# Reshaping a minibinder against a YCII-related protein

The starting design is a 90-residue minibinder that lays a five-stranded sheet and an N-terminal loop against a YCII-related domain-containing protein from Actinomycetes. All structures and changes in binding described here are model predictions rather than experimental observations.

Target: MFVITLSYVADLDRIDEAMDDHREWVDGQFEDGVFVASGAMVPRTGGVILAAGLERPELEARLALDPFQQKGLAEYTIVEFAPRKVVPGLERLQA

Starting design: MKMDFLENGGNYNVVALKNKDGSIKVWLVAYEEDKKFNVAAIVREGRESDPYPIKEDLKTFEEAEKLVEKNVEILKKKGFKVIQEAPIRN

Structure prediction before any mutation:
């Protein structure tokens, strides 16, 4: 399972200009079943993505295609962890 | 296989393809590792994916990019379609 943070490195105007393309890309990852949650940081300095059901090579390839990455609008950090415990109903995150 | 090229800040090229019914997805990746260049295919079928090294330790990024282009054409002849790529090249 992965925690991905995107830290914006461009003005919010540039981020907003690319947001629709970014969200379309995000929606595709949810449809593929590899993103579990995503949302804006509070305060709005970036975003957070939870990913599961894939390995790091596939994750890196998918993230490279994010419009924010392609346009140099954000910097990513990727943390992998082994979920020892999940709430009932979310056992698929332990795959 | 180590693929952490986004955090390393090196050169990379990724081309995503799918077959006709979308049951197989492929990412062809050229990436930099320790000042050398590698090419791999990541193949997802169902809920599983596996990385397949194509070539390792190329001397230039241009060689890796050309090998990606060659493999894109092979997959197109097998009925795959490109769905996305980064970065766009001339």
């Amino acid at each position: 399972m992965f925690v991905i943070t995107l830290s914006y490195v461009a003005d919010l105007d540039r981020i907003d200009e690319a947001m629709d393309d970014h969200r379309e890309w995000v929606d595709g990852q949810f449809e593929d079943g590899v993103f579990v949650a995503s949302g804006a940081m509070v305060p709005r300095t970036g975003g957070v993505i939870l990913a599961a059901g894939l390995e790091r090579p596939e994750l890196e390839a998918r993230l490279a295609l994010d419009p924010f990455q392609q346009k140099g609008l954000a910097e990513y950090t990727i943390v992998e962890f082994a979920p020892r415990k999940v709430v009932p109903g979310l056992e698929r995150l332990q795959a | 296989m180590k693929m952490d090229f986004l955090e390393n800040g090196g050169n990379y090229n990724v081309v995503a393809l799918k077959n006709k019914d979308g049951s197989i997805k492929v990412w062809l990746v050229a990436y930099e590792e320790d000042k050398k260049f590698n090419v791999a295919a990541i193949v997802r079928e169902g809920r599983e994916s596996d990385p397949y090294p194509i070539k390792e330790d190329l001397k230039t990024f241009e060689e890796a990019e050309k090998l990606v282009e060659k493999n894109v054409e092979i997959l197109k002849k097998k009925g795959f379609k490109v769905i996305q790529e980064a970065p766009i090249r001339n």

The sheet covers a helical stretch of the target running from Pro57 to Gln70, while the loop wraps around the target's Glu60. Each round mutates the parent sequence, meaning the best design so far. Mutated residues belong to the binder, and the partners named for them belong to the target.

## Strand 5 and the sheet face

Round 1. Glu85 hydrogen bonds to Gln70 through its backbone. What does E85Q do?

Result: Predicted affinity is essentially unchanged, and the parent stays. Gln85 keeps the bond, which probably does not depend on side-chain charge.

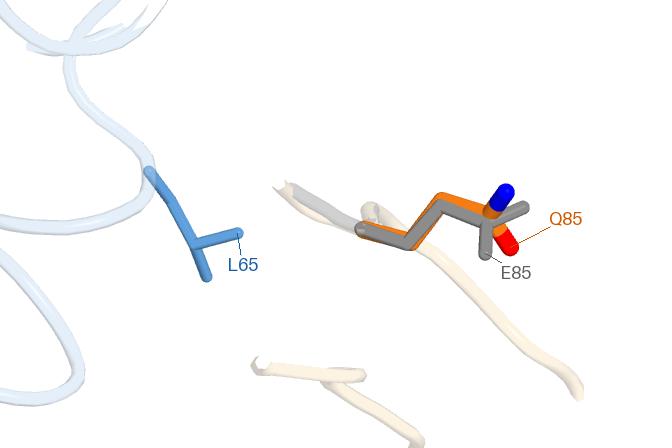
E85Q near the target's Leu65, with the old side chain gray, the new one orange and target residues blue. Only one of the repeated predictions is pictured each time, with dashes for its possible hydrogen bonds; the text follows the consensus of the predictions, so the two can differ.

Round 2. Pro87 has no lasting contact with the target. How does P87V fare?

Result: It comes out ahead in the prediction and becomes the parent sequence. Val87 makes no lasting contact either, but the binder's Tyr12 gains a hydrogen bond to the target's Ala64 backbone. The benefit may be indirect, since removing proline frees the backbone of strand 5.

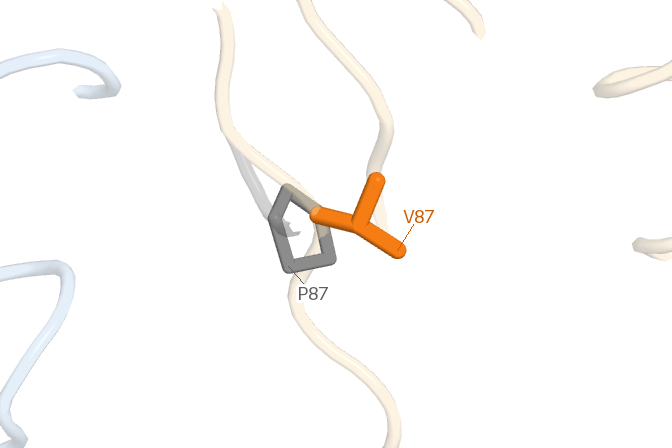
P87V, with no target residue close enough to draw.

Round 3. Ala16 grazes Leu65, while Arg44 packs against and forms a salt bridge with Glu58, near the like-charged Arg62. What follows from A16M/R44K?

Result: The prediction is level, so neither mutation is kept. Met16 still only grazes Leu65, and Lys44 preserves the packing and salt bridge, suggesting that either positive side chain serves.

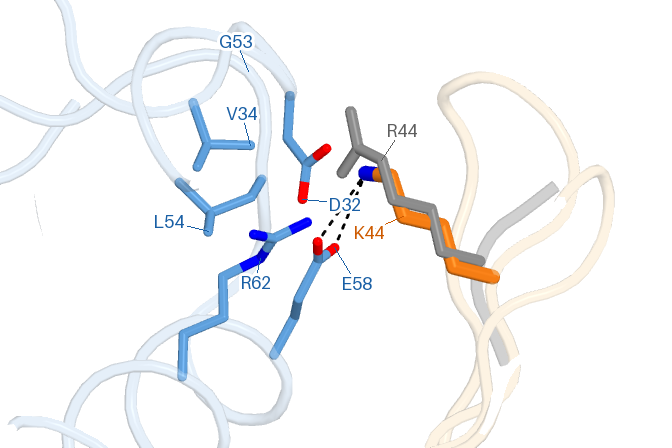
R44K among the target's Asp32, Val34, Gly53, Leu54, Glu58 and Arg62.

## The N-terminal loop and the sheet beside it

Round 4. Leu6 lies against Glu60, Leu63, Ala64 and Gln69, with a backbone hydrogen bond to Glu60, and Ile88 rests on Gln70. What about L6I/I88K?

Result: Predicted affinity rises, and both mutations join the parent sequence. Ile6 keeps leucine's contacts and adds Tyr76, while Lys88 lets go of Gln70. The binder's Met3 now reaches the target's Glu60, and its Glu7 packs on Thr77 and bonds to the Ile78 backbone, although Tyr12 loses its bond to Ala64. Isoleucine's branching may seat the loop more snugly, but neither mutation is tested alone.

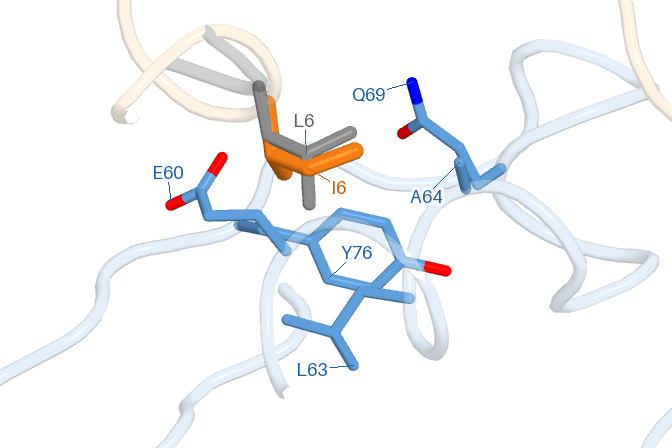
L6I among the target's Glu60, Leu63, Ala64, Gln69 and Tyr76.

Round 5. Met3 covers Pro57 and Glu60, and Gln84 leans on Leu65. How does M3H/Q84I compare?

Result: It is a far poorer predicted binder and is discarded. The model cannot place it reliably, so its contacts are unknown. Histidine may fit Pro57 less well than flexible methionine, or isoleucine may sit badly beside Leu65.

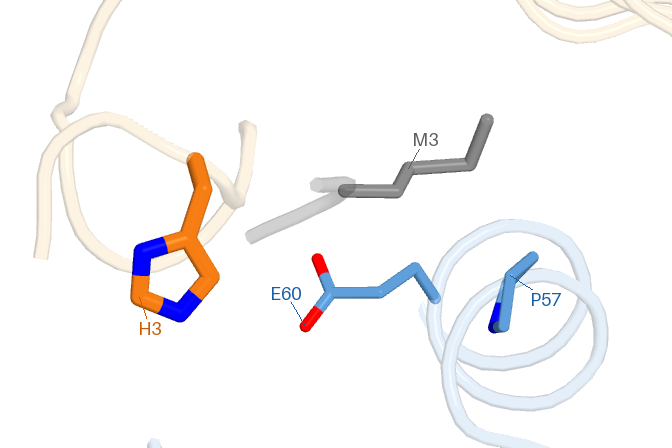
M3H, overlaid on the parent's pose, with the target's Pro57 and Glu60.

Round 6. Asp4 only brushes Arg56 and Glu60. What happens with D4I?

Result: Predicted affinity holds steady, and the parent stays. Ile4 packs against Arg56, but the binder's Met3 loses the target's Glu60, possibly an even trade.

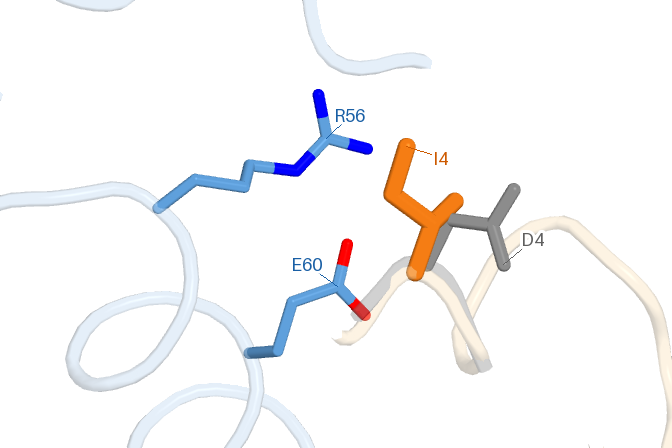
D4I beside the target's Arg56 and Glu60.

Round 7. Ala16 grazes Leu65, and Trp27 spans Glu58, Ala61 and Arg62. What does A16M/W27K do?

Result: It comes out far behind in the prediction, with no dependable pose, and is dropped. Met16 was tolerated in round 3, so suspicion falls on W27K. Lysine would replace a broad ring with a thin chain and bring positive charge near Arg62.

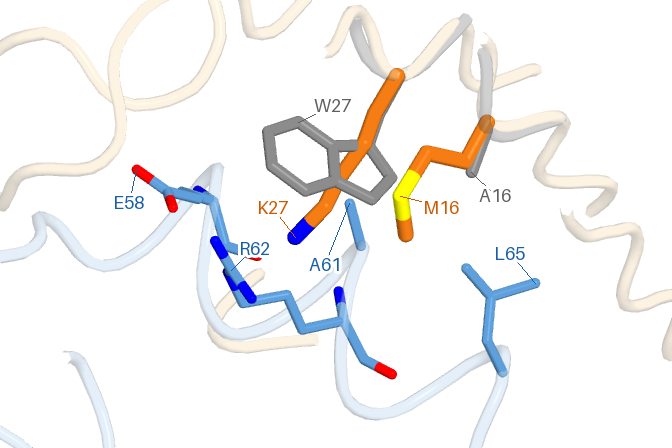
W27K and A16M, overlaid on the parent's pose, with the target's Glu58, Ala61, Arg62 and Leu65.

Round 8. Asp4 skims Arg56 and Glu60, and Pro51 sits on Pro57. How does D4R/P51I fare?

Result: It ties with the parent in the prediction and is not adopted. Arg4 packs on Arg56 despite their like charges, and Ile51 still covers Pro57, apparently an adequate nonpolar substitute. The binder's Met3 loses Glu60, and its Glu7 loses the bond to Ile78.

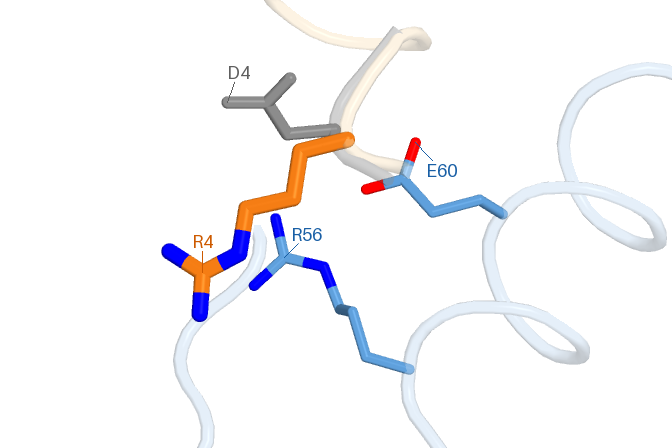
D4R beside the target's Arg56 and Glu60.

Round 9. Glu7 forms a salt bridge with Arg56, packs on Thr77 and Ile78, and bonds to the Ile78 backbone, close to the like-charged Glu60. Arg47 hardly meets Gly53. What comes of E7T/R47L?

Result: Predicted affinity barely moves, and the parent stays. Thr7 retains only the packing on Ile78, and Leu47 remains at the fringe. Relief from Glu60's repulsion may offset the lost salt bridge.

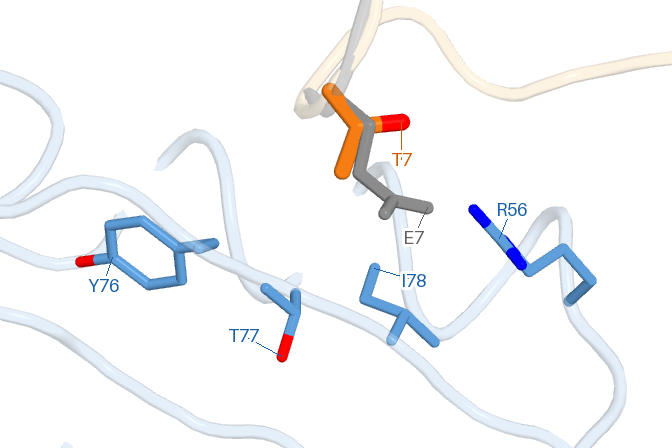
E7T with the target's Arg56, Tyr76, Thr77 and Ile78.

Round 10. Asp4 lies just within reach of Arg56 and Glu60. What about the longer side chain of D4E?

Result: It is an equivalent predicted binder and is not kept. Glu4 packs on Arg56 without forming a salt bridge, perhaps only compensating for the binder's Met3 leaving Glu60 and its Glu7 leaving Ile78.

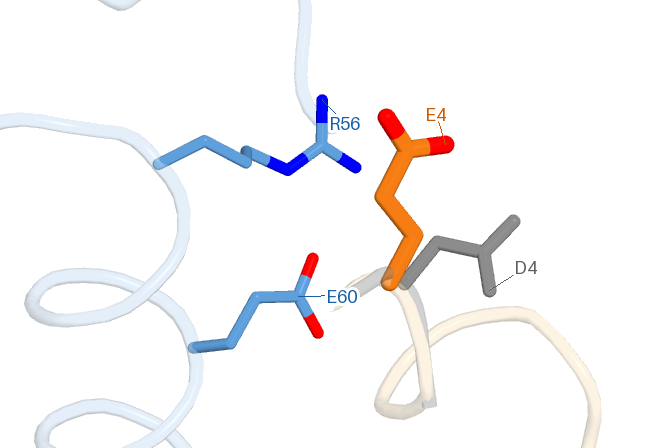
D4E beside the target's Arg56 and Glu60.

## The edges of the sheet

Round 11. Ala86 rests against Gln70. What does A86S do?

Result: The prediction is about even, so the parent stays. Ser86 keeps that contact and hydrogen bonds to the Ala64 backbone, while the binder's Glu85 regains its backbone bond to Gln70. These bonds may merely replace bonds to water.

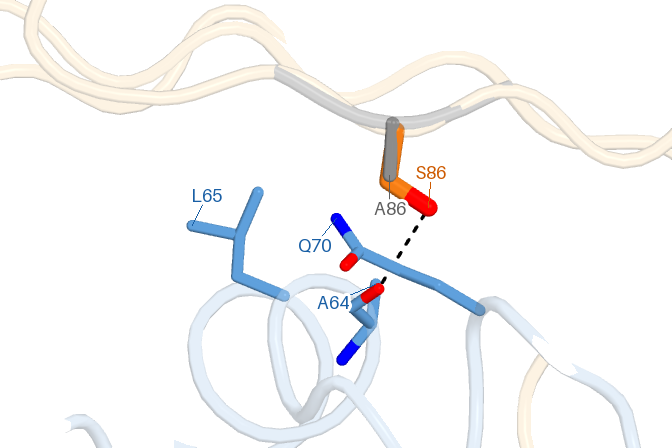
A86S with the target's Ala64, Leu65 and Gln70.

Round 12. Lys25 forms a salt bridge with Asp32. How does K25N compare?

Result: Predicted affinity falls sharply, no reliable pose emerges, and the mutation is dropped. Asparagine is shorter and uncharged, so the lost salt bridge is the likely cause.

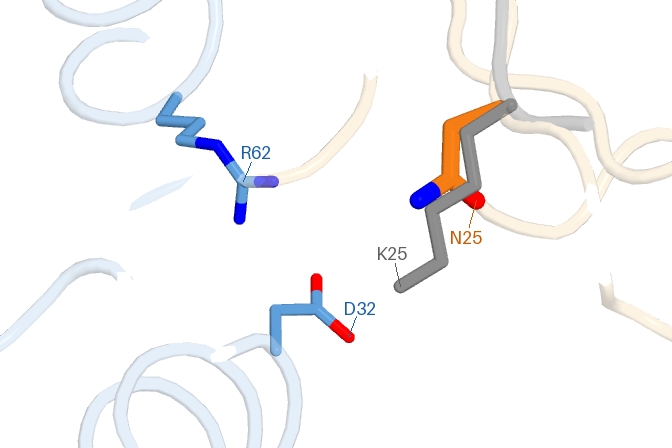
K25N, overlaid on the parent's pose, with the target's Asp32 and Arg62.

Round 13. Ala86 touches Gln70. What happens with A86W?

Result: This is a much poorer predicted binder, which the model cannot dock with confidence, and the parent stays. Since serine is tolerated, tryptophan is probably too bulky for this spot against the helix.

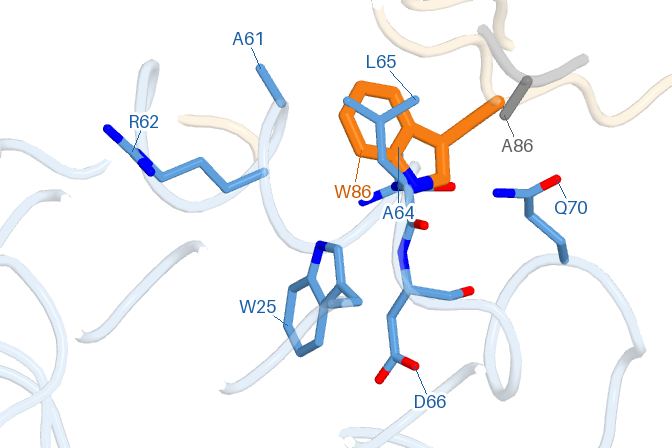
A86W, overlaid on the parent's pose, with the target's Trp25, Ala61, Arg62, Ala64, Leu65, Asp66 and Gln70.

Round 14. Pro51 sits on Pro57, and Val87 has no lasting partner. How does P51V/V87P fare?

Result: It comes out behind in the prediction and is set aside. Val51 still covers Pro57, and Pro87 now meets Gln70. The binder's Glu85 bonds to Gln70, while its Met3 loses Glu60. These contacts do not clearly explain the decline, but round 2 makes the restored proline the likelier cause.

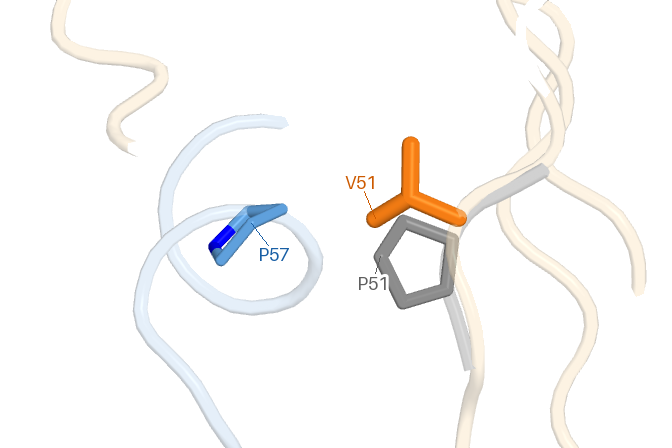
P51V beside the target's Pro57.

## The loop around the target's Glu60

Round 15. Asp4 makes glancing contact with Arg56 and Glu60. What follows from D4G?

Result: Predicted affinity stays about the same, as does the parent sequence. The Gly4 backbone hydrogen bonds to Glu60, while the binder's Met3 and Glu7 move away from that residue. Position 4 seems to need no particular side chain.

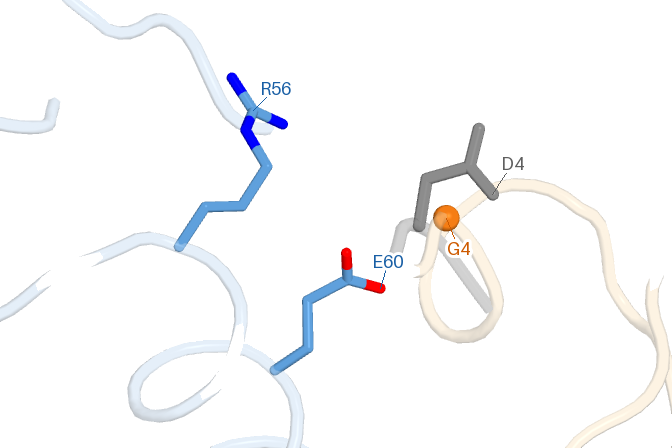
D4G beside the target's Arg56 and Glu60.

Round 16. Glu7 engages Arg56, Thr77 and Ile78, while Tyr12 packs on Ala64 and hydrogen bonds to Gln69. What does E7A/Y12N do?

Result: Predicted affinity falls, and neither mutation is kept. Ala7 only skims Tyr76, and Asn12 scarcely reaches Ala64 and Gln69. Round 9 tolerated losing Glu7, which points toward the missing tyrosine ring, though alanine also gives up packing that threonine kept.

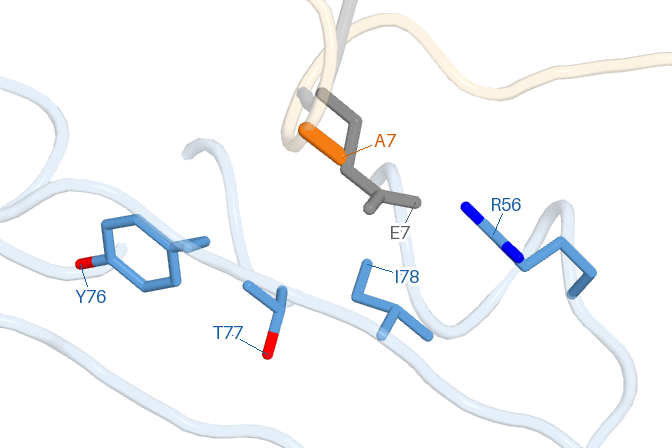
E7A with the target's Arg56, Tyr76, Thr77 and Ile78.

Round 17. Phe5 packs on Glu60 and Ala64, and its backbone bonds to Glu60. How does F5K compare?

Result: It is a poorer predicted binder, and the parent stays. Lys5 finds no lasting partner, although the binder's Tyr12 regains its bond to the target's Ala64 backbone. The phenyl ring probably holds the loop against the helix in a way that flexible, charged lysine cannot.

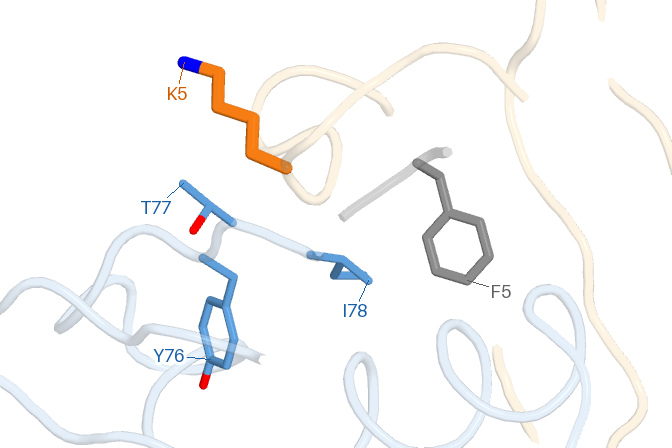
F5K, with the parent overlaid on the new pose, and the target's Tyr76, Thr77 and Ile78.

## The interface as a whole

The best design comes from round 4 and carries L6I/P87V/I88K. It is a far better predicted binder than the start, with a confidently modelled interface.

Best design: MKMDFIENGGNYNVVALKNKDGSIKVWLVAYEEDKKFNVAAIVREGRESDPYPIKEDLKTFEEAEKLVEKNVEILKKKGFKVIQEAVKRN

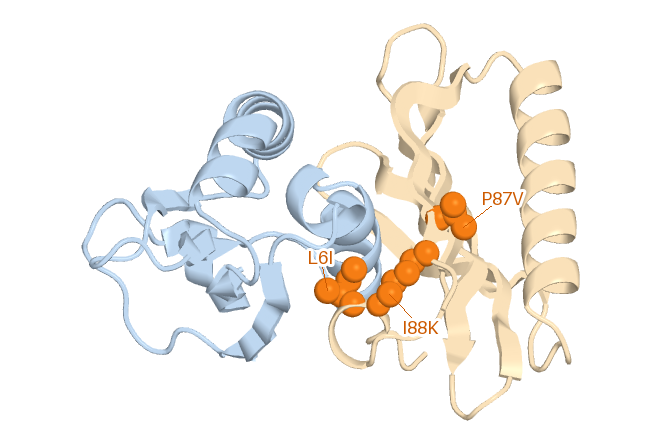
The whole complex, with the target pale blue, the binder pale orange and the side chains changed from the start as orange spheres.

The predictions favor nonpolar cover along the target's helix, supplied by the binder's Phe5, Ile6, Tyr12, Val14 and Trp27. The aromatic ring at position 5 has direct support, while those at 12 and 27 are implicated only by paired mutations. The loop backbone hydrogen bonds to the target's Glu60, and the binder's Met3, Ile42 and Pro51 cover the target's Pro57.

The predictions also favor a long positive side chain at binder position 25 for the target's Asp32, and accept arginine or lysine at 44 for Glu58. Position 86 should stay small, valine is preferred to proline at 87, and positions 4 and 85 tolerate the changes tried. The main things to avoid are trading the aromatic rings for polar side chains, removing the charge at 25, adding bulk at 86 and combining His3 with Ile84.